Biochemist: The target is the molybdopterin synthase sulfur carrier subunit from Laurasiatheria: MVPRCQVEVLYFAKSAEITGIRSETISVPQEIKALQLWNEIETRHPRLADVRNQVIFAVRQEYVELGDQLLLLQSGDEIAIIPPISGG

The starting nanobody, numbered sequentially, is: QVQLVESGGGLVQAGGSLRLSCAVSGRTFSDGAMGWFRQAPGKEREFVATIIWSIGVKLYADSVKGRFTISRDTAKNMVFLQMNSLKIEDTALYYCAVSRNYGFDLKDPKGGYDYWGQGTQVTVSS

Predicted starting complex, target first:
């Protein structure tokens, strides 16, 4: 059984528009694959699927490729969802 | 007019450390990314690290992750590369680059980086 922690998800640009909020705290397993973490966030905000292939996904201000990379999280860690800046 | 000036290169023993600096003058690139690339003789320029300026999110090449740390000083319009545990294969001319936005592959030296410095040499000896 994997312990859970409380992380803060930060939504930038289009992702903030999609979710209607700039941040939220969510409970996730401390040990989780990057893609699984994205899926937990997307489940809470299904329209984030619209930007999934365009976003920079970051943990503790460091880019993480969405895939099988195993993340070790602690309460208070920040997850950033950063779609590209567009001109309009 | 935009200028990028790198400094901090030099000769260092394997296992040693260096800190590179890049100062950007002429304008602020608040919507962009600023980073480091390197080129060894006879090789293509390759990605080292970049930082998304306004947000502070960092990207690293796999070959340097855990050894190099990029950071920024937004007030001074500067970016830094702390290089620890240097290896002979890190020997290269290190370039600072900056972009107006980050809507491109930030790891691609042929992507959307608009301005480049002239480079600072890092040489790692055994």
């Amino acid at each position: 059984m994997v312990p859970r922690c409380q992380v803060e998800v930060l939504y930038f640009a289009k992702s903030a528009e999609i979710t209607g909020i700039r941040s939220e705290t969510i409970s996730v397993p401390q040990e989780i694959k990057a893609l699984q973490l994205w899926n937990e966030i997307e489940t809470r905000h299904p329209r984030l699927a619209d930007v999934r292939n365009q976003v920079i996904f970051a943990v503790r201000q460091e880019y993480v490729e969405l895939g099988d990379q195993l993340l070790l999280l602690q309460s208070g860690d920040e997850i950033a969802i950063i779609p590209p800046i567009s001109g309009g | 007019q935009v200028q990028l000036v790198e400094s901090g290169g030099g000769l260092v023993q394997a296992g040693g450390s260096l800190r590179l600096s890049c100062a950007v003058s002429g304008r602020t690139f608040s919507d962009g990314a600023m980073g480091w690339f390197r080129q060894a003789p006879g090789k293509e320029r390759e990605f080292v690290a970049t930082i998304i300026w306004s947000i502070g999110v960092k990207l690293y090449a796999d070959s340097v992750k855990g050894r190099f740390t990029i950071s920024r000083d937004t007030a001074k319009n500067m970016v830094f590369l702390q290089m620890n545990s240097l290896k002979i294969e890190d020997t290269a001319l290190y370039y600072c680059a900056v972009s107006r936005n980050y809507g491109f592959d930030l790891k691609d030296p042929k992507g959307g980086y608009d301005y480049w410095g002239q480079g600072t040499q890092v040489t790692v000896s055994s």

Structural biologist: The structures here are models, and every effect on binding is a prediction drawn from them rather than a measurement.

Biochemist: What does I to T at position 55, in the binder's CDR2, do in the first round?

Structural biologist: Predicted binding is essentially unchanged. Like isoleucine, threonine rests against the target's F12 and I82 and keeps a backbone hydrogen bond to Q61. Its similar branched shape may be enough here. The starting design stays.

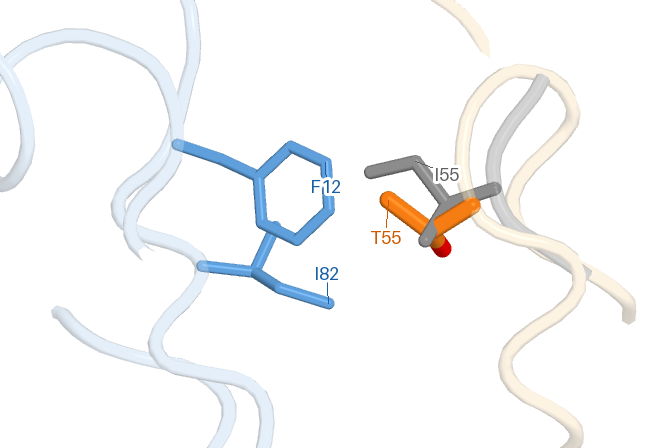
I to T at position 55 beside F12 and I82, with the old side chain gray, the new one orange and target residues blue. Only one of the repeated predictions is pictured each time, with dashes for its possible hydrogen bonds; some don't hold up in repeat predictions, and the text doesn't count them.

Biochemist: And L to Y at position 59, also in CDR2?

Structural biologist: That reduces predicted binding. Leucine lies against the target's Y63, whereas with tyrosine the complex has no reliable placement. The larger ring may fit poorly, so leucine remains.

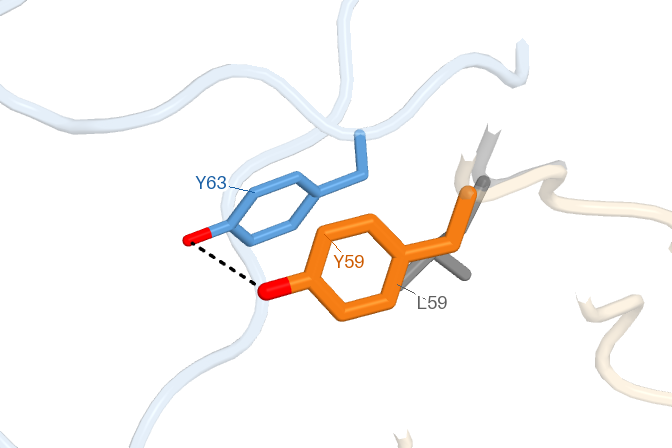
L to Y at position 59, near the target's Y63.

Biochemist: What if that same change comes with K to Y at position 58?

Structural biologist: Predicted binding is again reduced. The binder's K58 pairs its backbone with those of target Q61 and Y63, but the double variant's arrangement is too uncertain to interpret. Tyrosine at 59 is unfavorable alone, so this says little about 58.

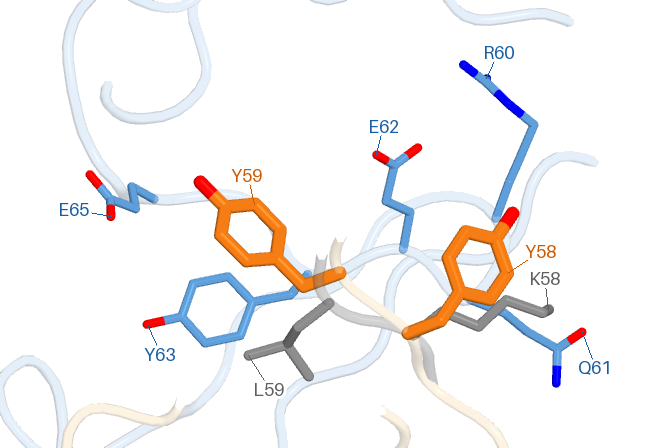
Tyrosines at positions 58 and 59, with target R60, Q61, E62, Y63 and E65.

Biochemist: In CDR3, how does Y to D at position 102 fare?

Structural biologist: It lowers predicted binding. Tyrosine covers the target's I82, P84 and I85, and with aspartate no dependable binding geometry emerges. A short, charged side chain is probably a poor partner for that nonpolar patch.

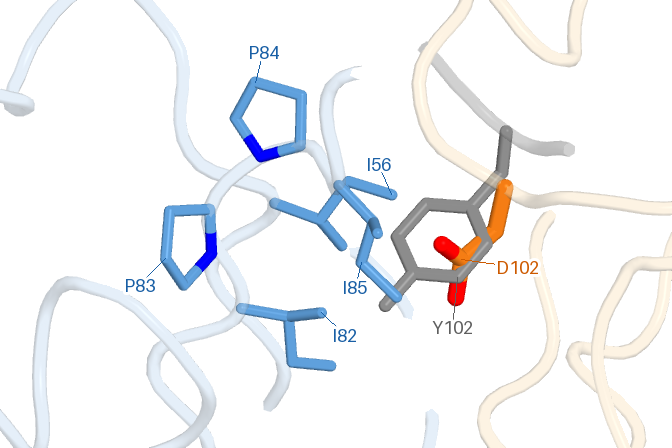
Y to D at position 102, with target I56 and I82 through I85.

Biochemist: What about I to L at position 52, in CDR2?

Structural biologist: Predicted binding improves. Isoleucine touches the target's I56, while leucine meets I82 instead, and the binder's Y102 loses its contact with P84. The two side chains are equally large, so shape is the likely reason. This becomes the best design so far.

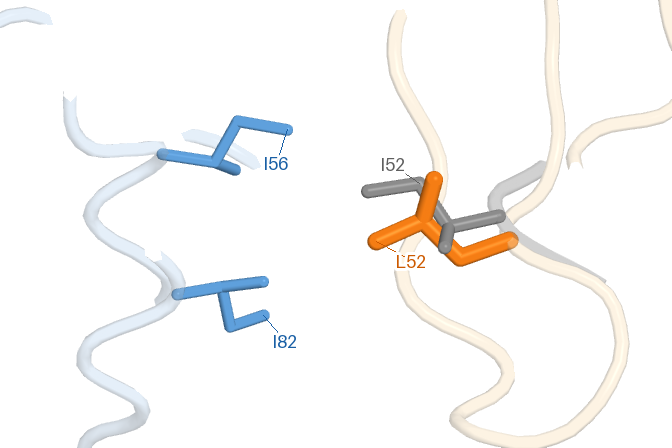
I to L at position 52, with target I56 and I82.

Biochemist: On that design, take V to F at position 57, in CDR2, with Y to P at position 102.

Structural biologist: Predicted binding is greatly reduced. V57 nestles among the target's A58, Q61 and I82, and Y102 lies on I82 and I85; the variant cannot be placed with confidence. Phenylalanine might crowd its site, or proline might distort CDR3, but their effects are inseparable. Neither is kept.

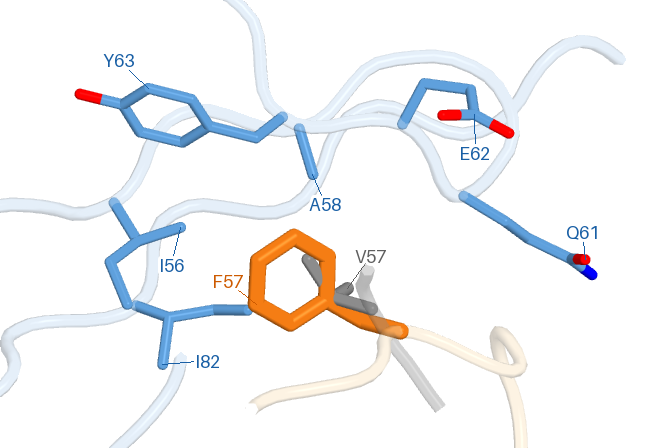
V to F at position 57, with target residues including A58, Q61 and I82.

Biochemist: How about A to L at position 33, in CDR1, with K to T at position 58?

Structural biologist: The pair reduces predicted binding. Neither residue at 33 steadily touches the target, and threonine preserves the backbone bonds to Q61 and Y63. The binder even gains contacts, from V57 to target E62 and from Y102 to target P83, so contacts don't explain the decline.

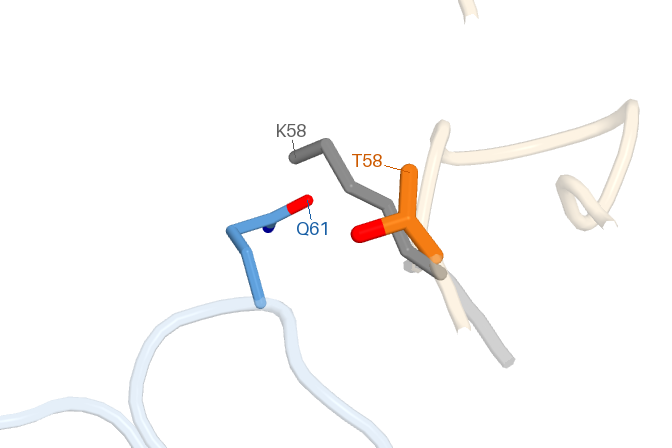
K to T at position 58, beside the target's Q61.

Biochemist: And K to R at position 58, with Y to W at position 102?

Structural biologist: Together they improve predicted binding. Arginine keeps lysine's backbone pairing, and also leans on target Q61 and hydrogen-bonds to the backbone of R60. Tryptophan retains tyrosine's contacts with I82 and I85, reaches P84 and hydrogen-bonds to the backbone of P83. Both offer more surface and a hydrogen bond donor, so either could be responsible. Both join the best design so far.

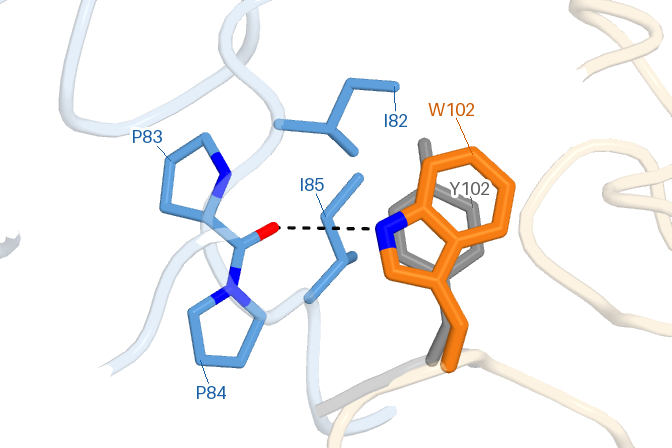
Y to W at position 102, with target I82, P83, P84 and I85.

Biochemist: What follows from S to A at position 99, in CDR3?

Structural biologist: Predicted binding stays about the same. Neither residue makes lasting contact with the target, and the hydroxyl seems to matter little. Serine stays.

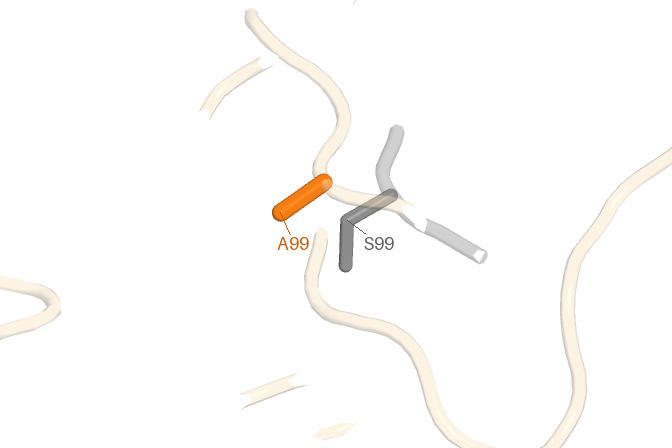
S to A at position 99, with no target residue close enough to draw.

Biochemist: What of D to F at position 31, in CDR1?

Structural biologist: Predicted binding is reduced. Aspartate sits against the target's I85, while phenylalanine finds no steady partner. Added hydrophobic bulk presumably helps only where it can settle against something.

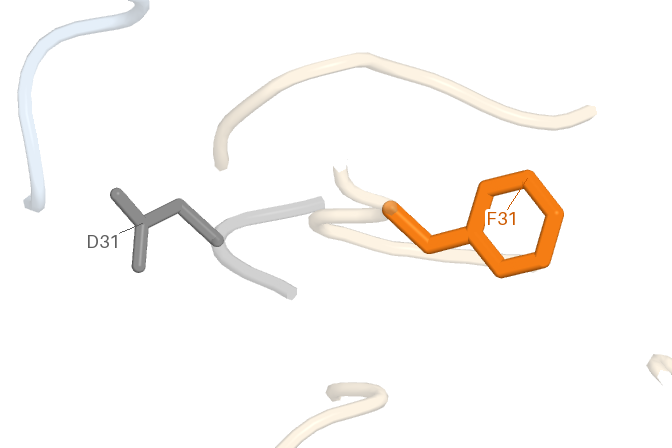
D to F at position 31, with the old binder laid onto the new pose and no target residue close enough to draw.

Biochemist: And K to M at position 107, in CDR3?

Structural biologist: This improves predicted binding. Lysine only grazes the target's Y63 in this design, whereas methionine packs against it. A flexible, uncharged, sulfur-containing chain plausibly suits the aromatic ring better. M107 is carried forward.

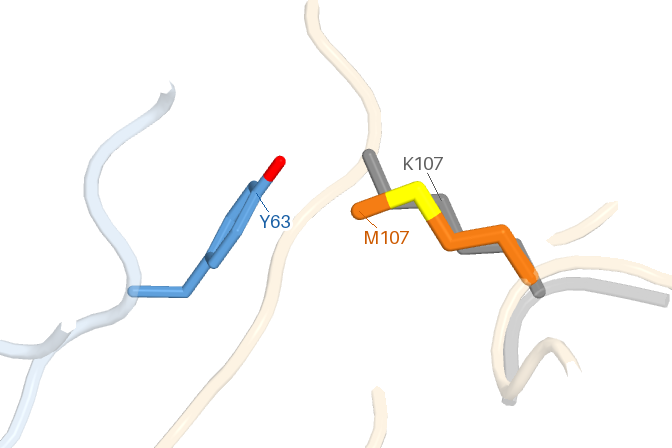
K to M at position 107, beside the target's Y63.

Biochemist: How does I to T at position 55 behave in this updated design?

Structural biologist: This time predicted binding is reduced. Threonine still contacts target F12, I82 and Q61. However, the binder's W102 gives up I85 and its hydrogen bond to P83, lying against I56 and P83 instead. The first round had tyrosine at 102, so tolerance at 55 may depend on the surrounding residues.

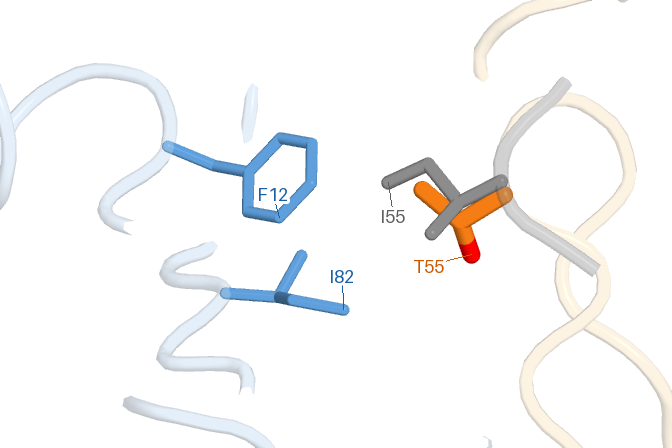
I to T at position 55 in the updated design, with target F12 and I82.

Biochemist: What happens with F to G at position 104, in CDR3?

Structural biologist: There is no appreciable change in predicted binding. Neither residue consistently touches the target, which may be why a whole ring can go. Phenylalanine is retained.

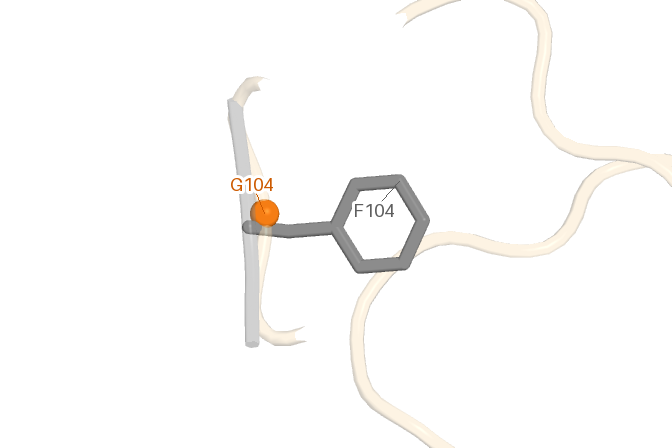
F to G at position 104, with no target residue close enough to draw.

Biochemist: And I to R at position 55?

Structural biologist: Predicted binding is sharply reduced. Arginine keeps the contacts with target F12, I82 and Q61, but the binder's W102 rearranges just as in the preceding threonine variant. The steeper fall may reflect the cost of putting a long, charged side chain against nonpolar residues.

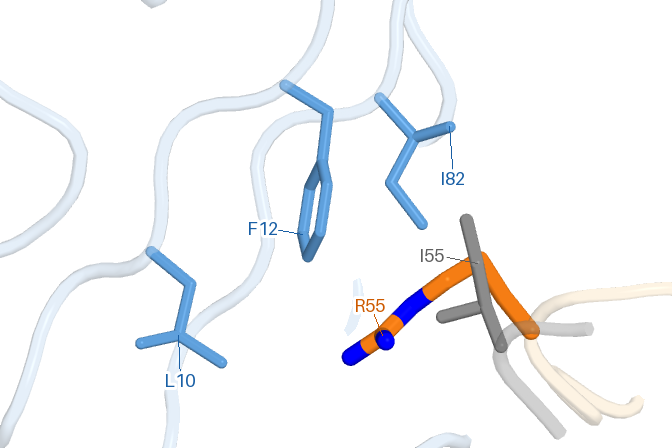
I to R at position 55, with target L10, F12 and I82.

Biochemist: What does N to T at position 101, in CDR3, do?

Structural biologist: It leaves predicted binding roughly unchanged. Asparagine touches the target's S86, threonine has no steady contact, and the binder's W102 loses P84. Those contacts appear dispensable here, though asparagine stays.

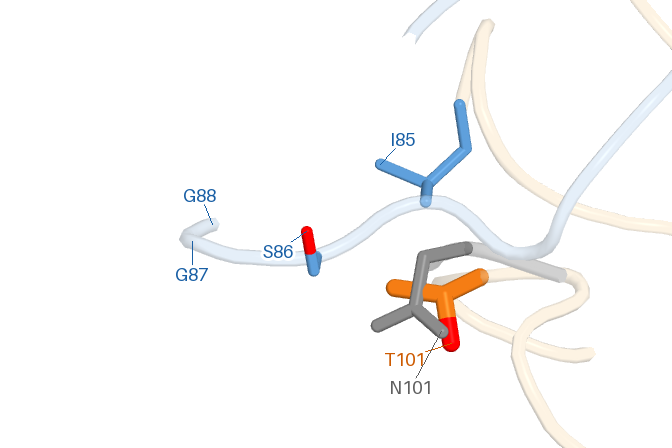
N to T at position 101, with target I85 through G88.

Biochemist: How about R to N at position 58?

Structural biologist: A large reduction in predicted binding follows. The backbone pairing with target Q61 and Y63 survives, and asparagine hydrogen-bonds to the Q61 backbone and touches E62. Gone are arginine's bond to the R60 backbone and its packing against Q61. Its reach, and perhaps its charge, seem to matter.

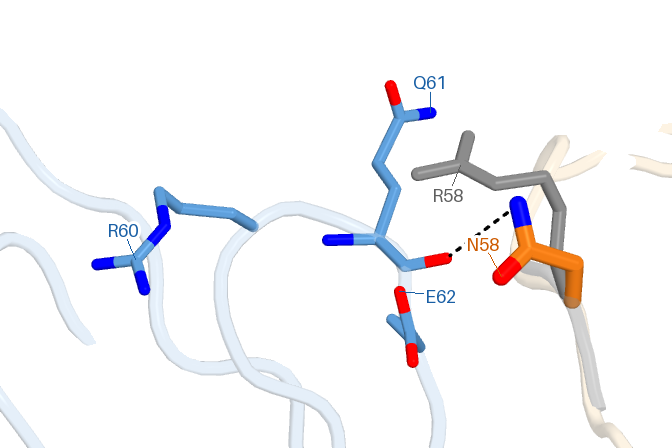
R to N at position 58, with target R60, Q61 and E62.

Biochemist: And R to Y at position 58, with N to H at position 101?

Structural biologist: Predicted binding is strongly reduced. Tyrosine keeps the backbone pairing and lies against target Q61 and E62, but lacks the bond to R60. Histidine trades S86 for glancing contacts with I85, G87 and G88. The binder's K65 gains a salt bridge to target E62, while its Y60 loses E62 and its M107 loses Y63. Losing arginine is a plausible cause, but histidine may contribute.

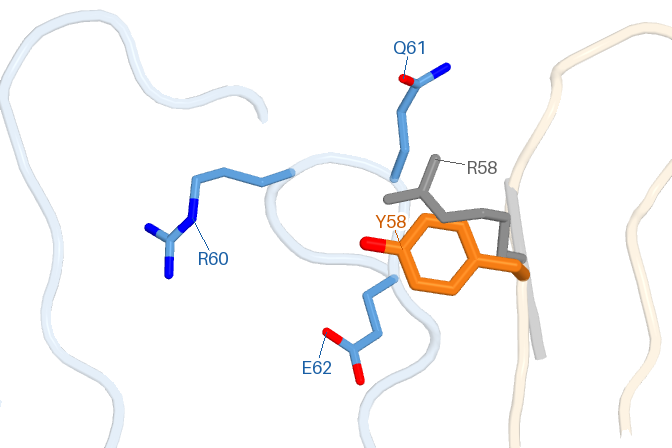
R to Y at position 58, with target R60, Q61 and E62.

Biochemist: Which design is best overall?

Structural biologist: The one carrying I to L at position 52, K to R at position 58, Y to W at position 102 and K to M at position 107. Its predicted binding is greatly improved over the start, although confidence in the modeled interface is moderate.

Its sequence is: QVQLVESGGGLVQAGGSLRLSCAVSGRTFSDGAMGWFRQAPGKEREFVATILWSIGVRLYADSVKGRFTISRDTAKNMVFLQMNSLKIEDTALYYCAVSRNWGFDLMDPKGGYDYWGQGTQVTVSS

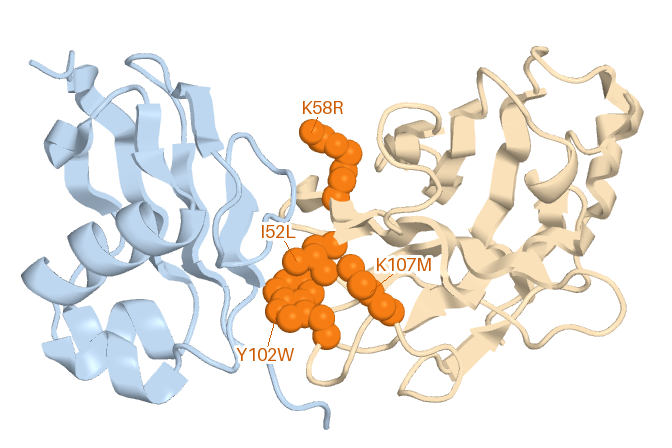
The final complex, with the target pale blue, the binder pale orange and side chains that differ from the start as orange spheres.

Biochemist: So what does this target want from a binder?

Structural biologist: The predictions favor nonpolar cover for the target's F12, A58 and I82, supplied by the binder's L52, I55 and V57. They favor a large aromatic residue at binder position 102, ideally one that also hydrogen-bonds to the backbone of target P83. Nearby, the binder's D31 touches target I85, and its G103 pairs with that residue's backbone.

Along the target's R60 to Y63 loop, they favor backbone pairing through binder position 58, with arginine there to reach the R60 backbone. The target's Y63 suits nonpolar, nonaromatic partners, the binder's L59 and M107, while framework Y60 rests on target E62.

The models argue against charge at binder positions 55 and 102, aromatic bulk at 31 and 59, and asparagine at 58. Threonine at 55 is risky, depending on its surroundings, while the single changes at 99, 101 and 104 make little predicted difference.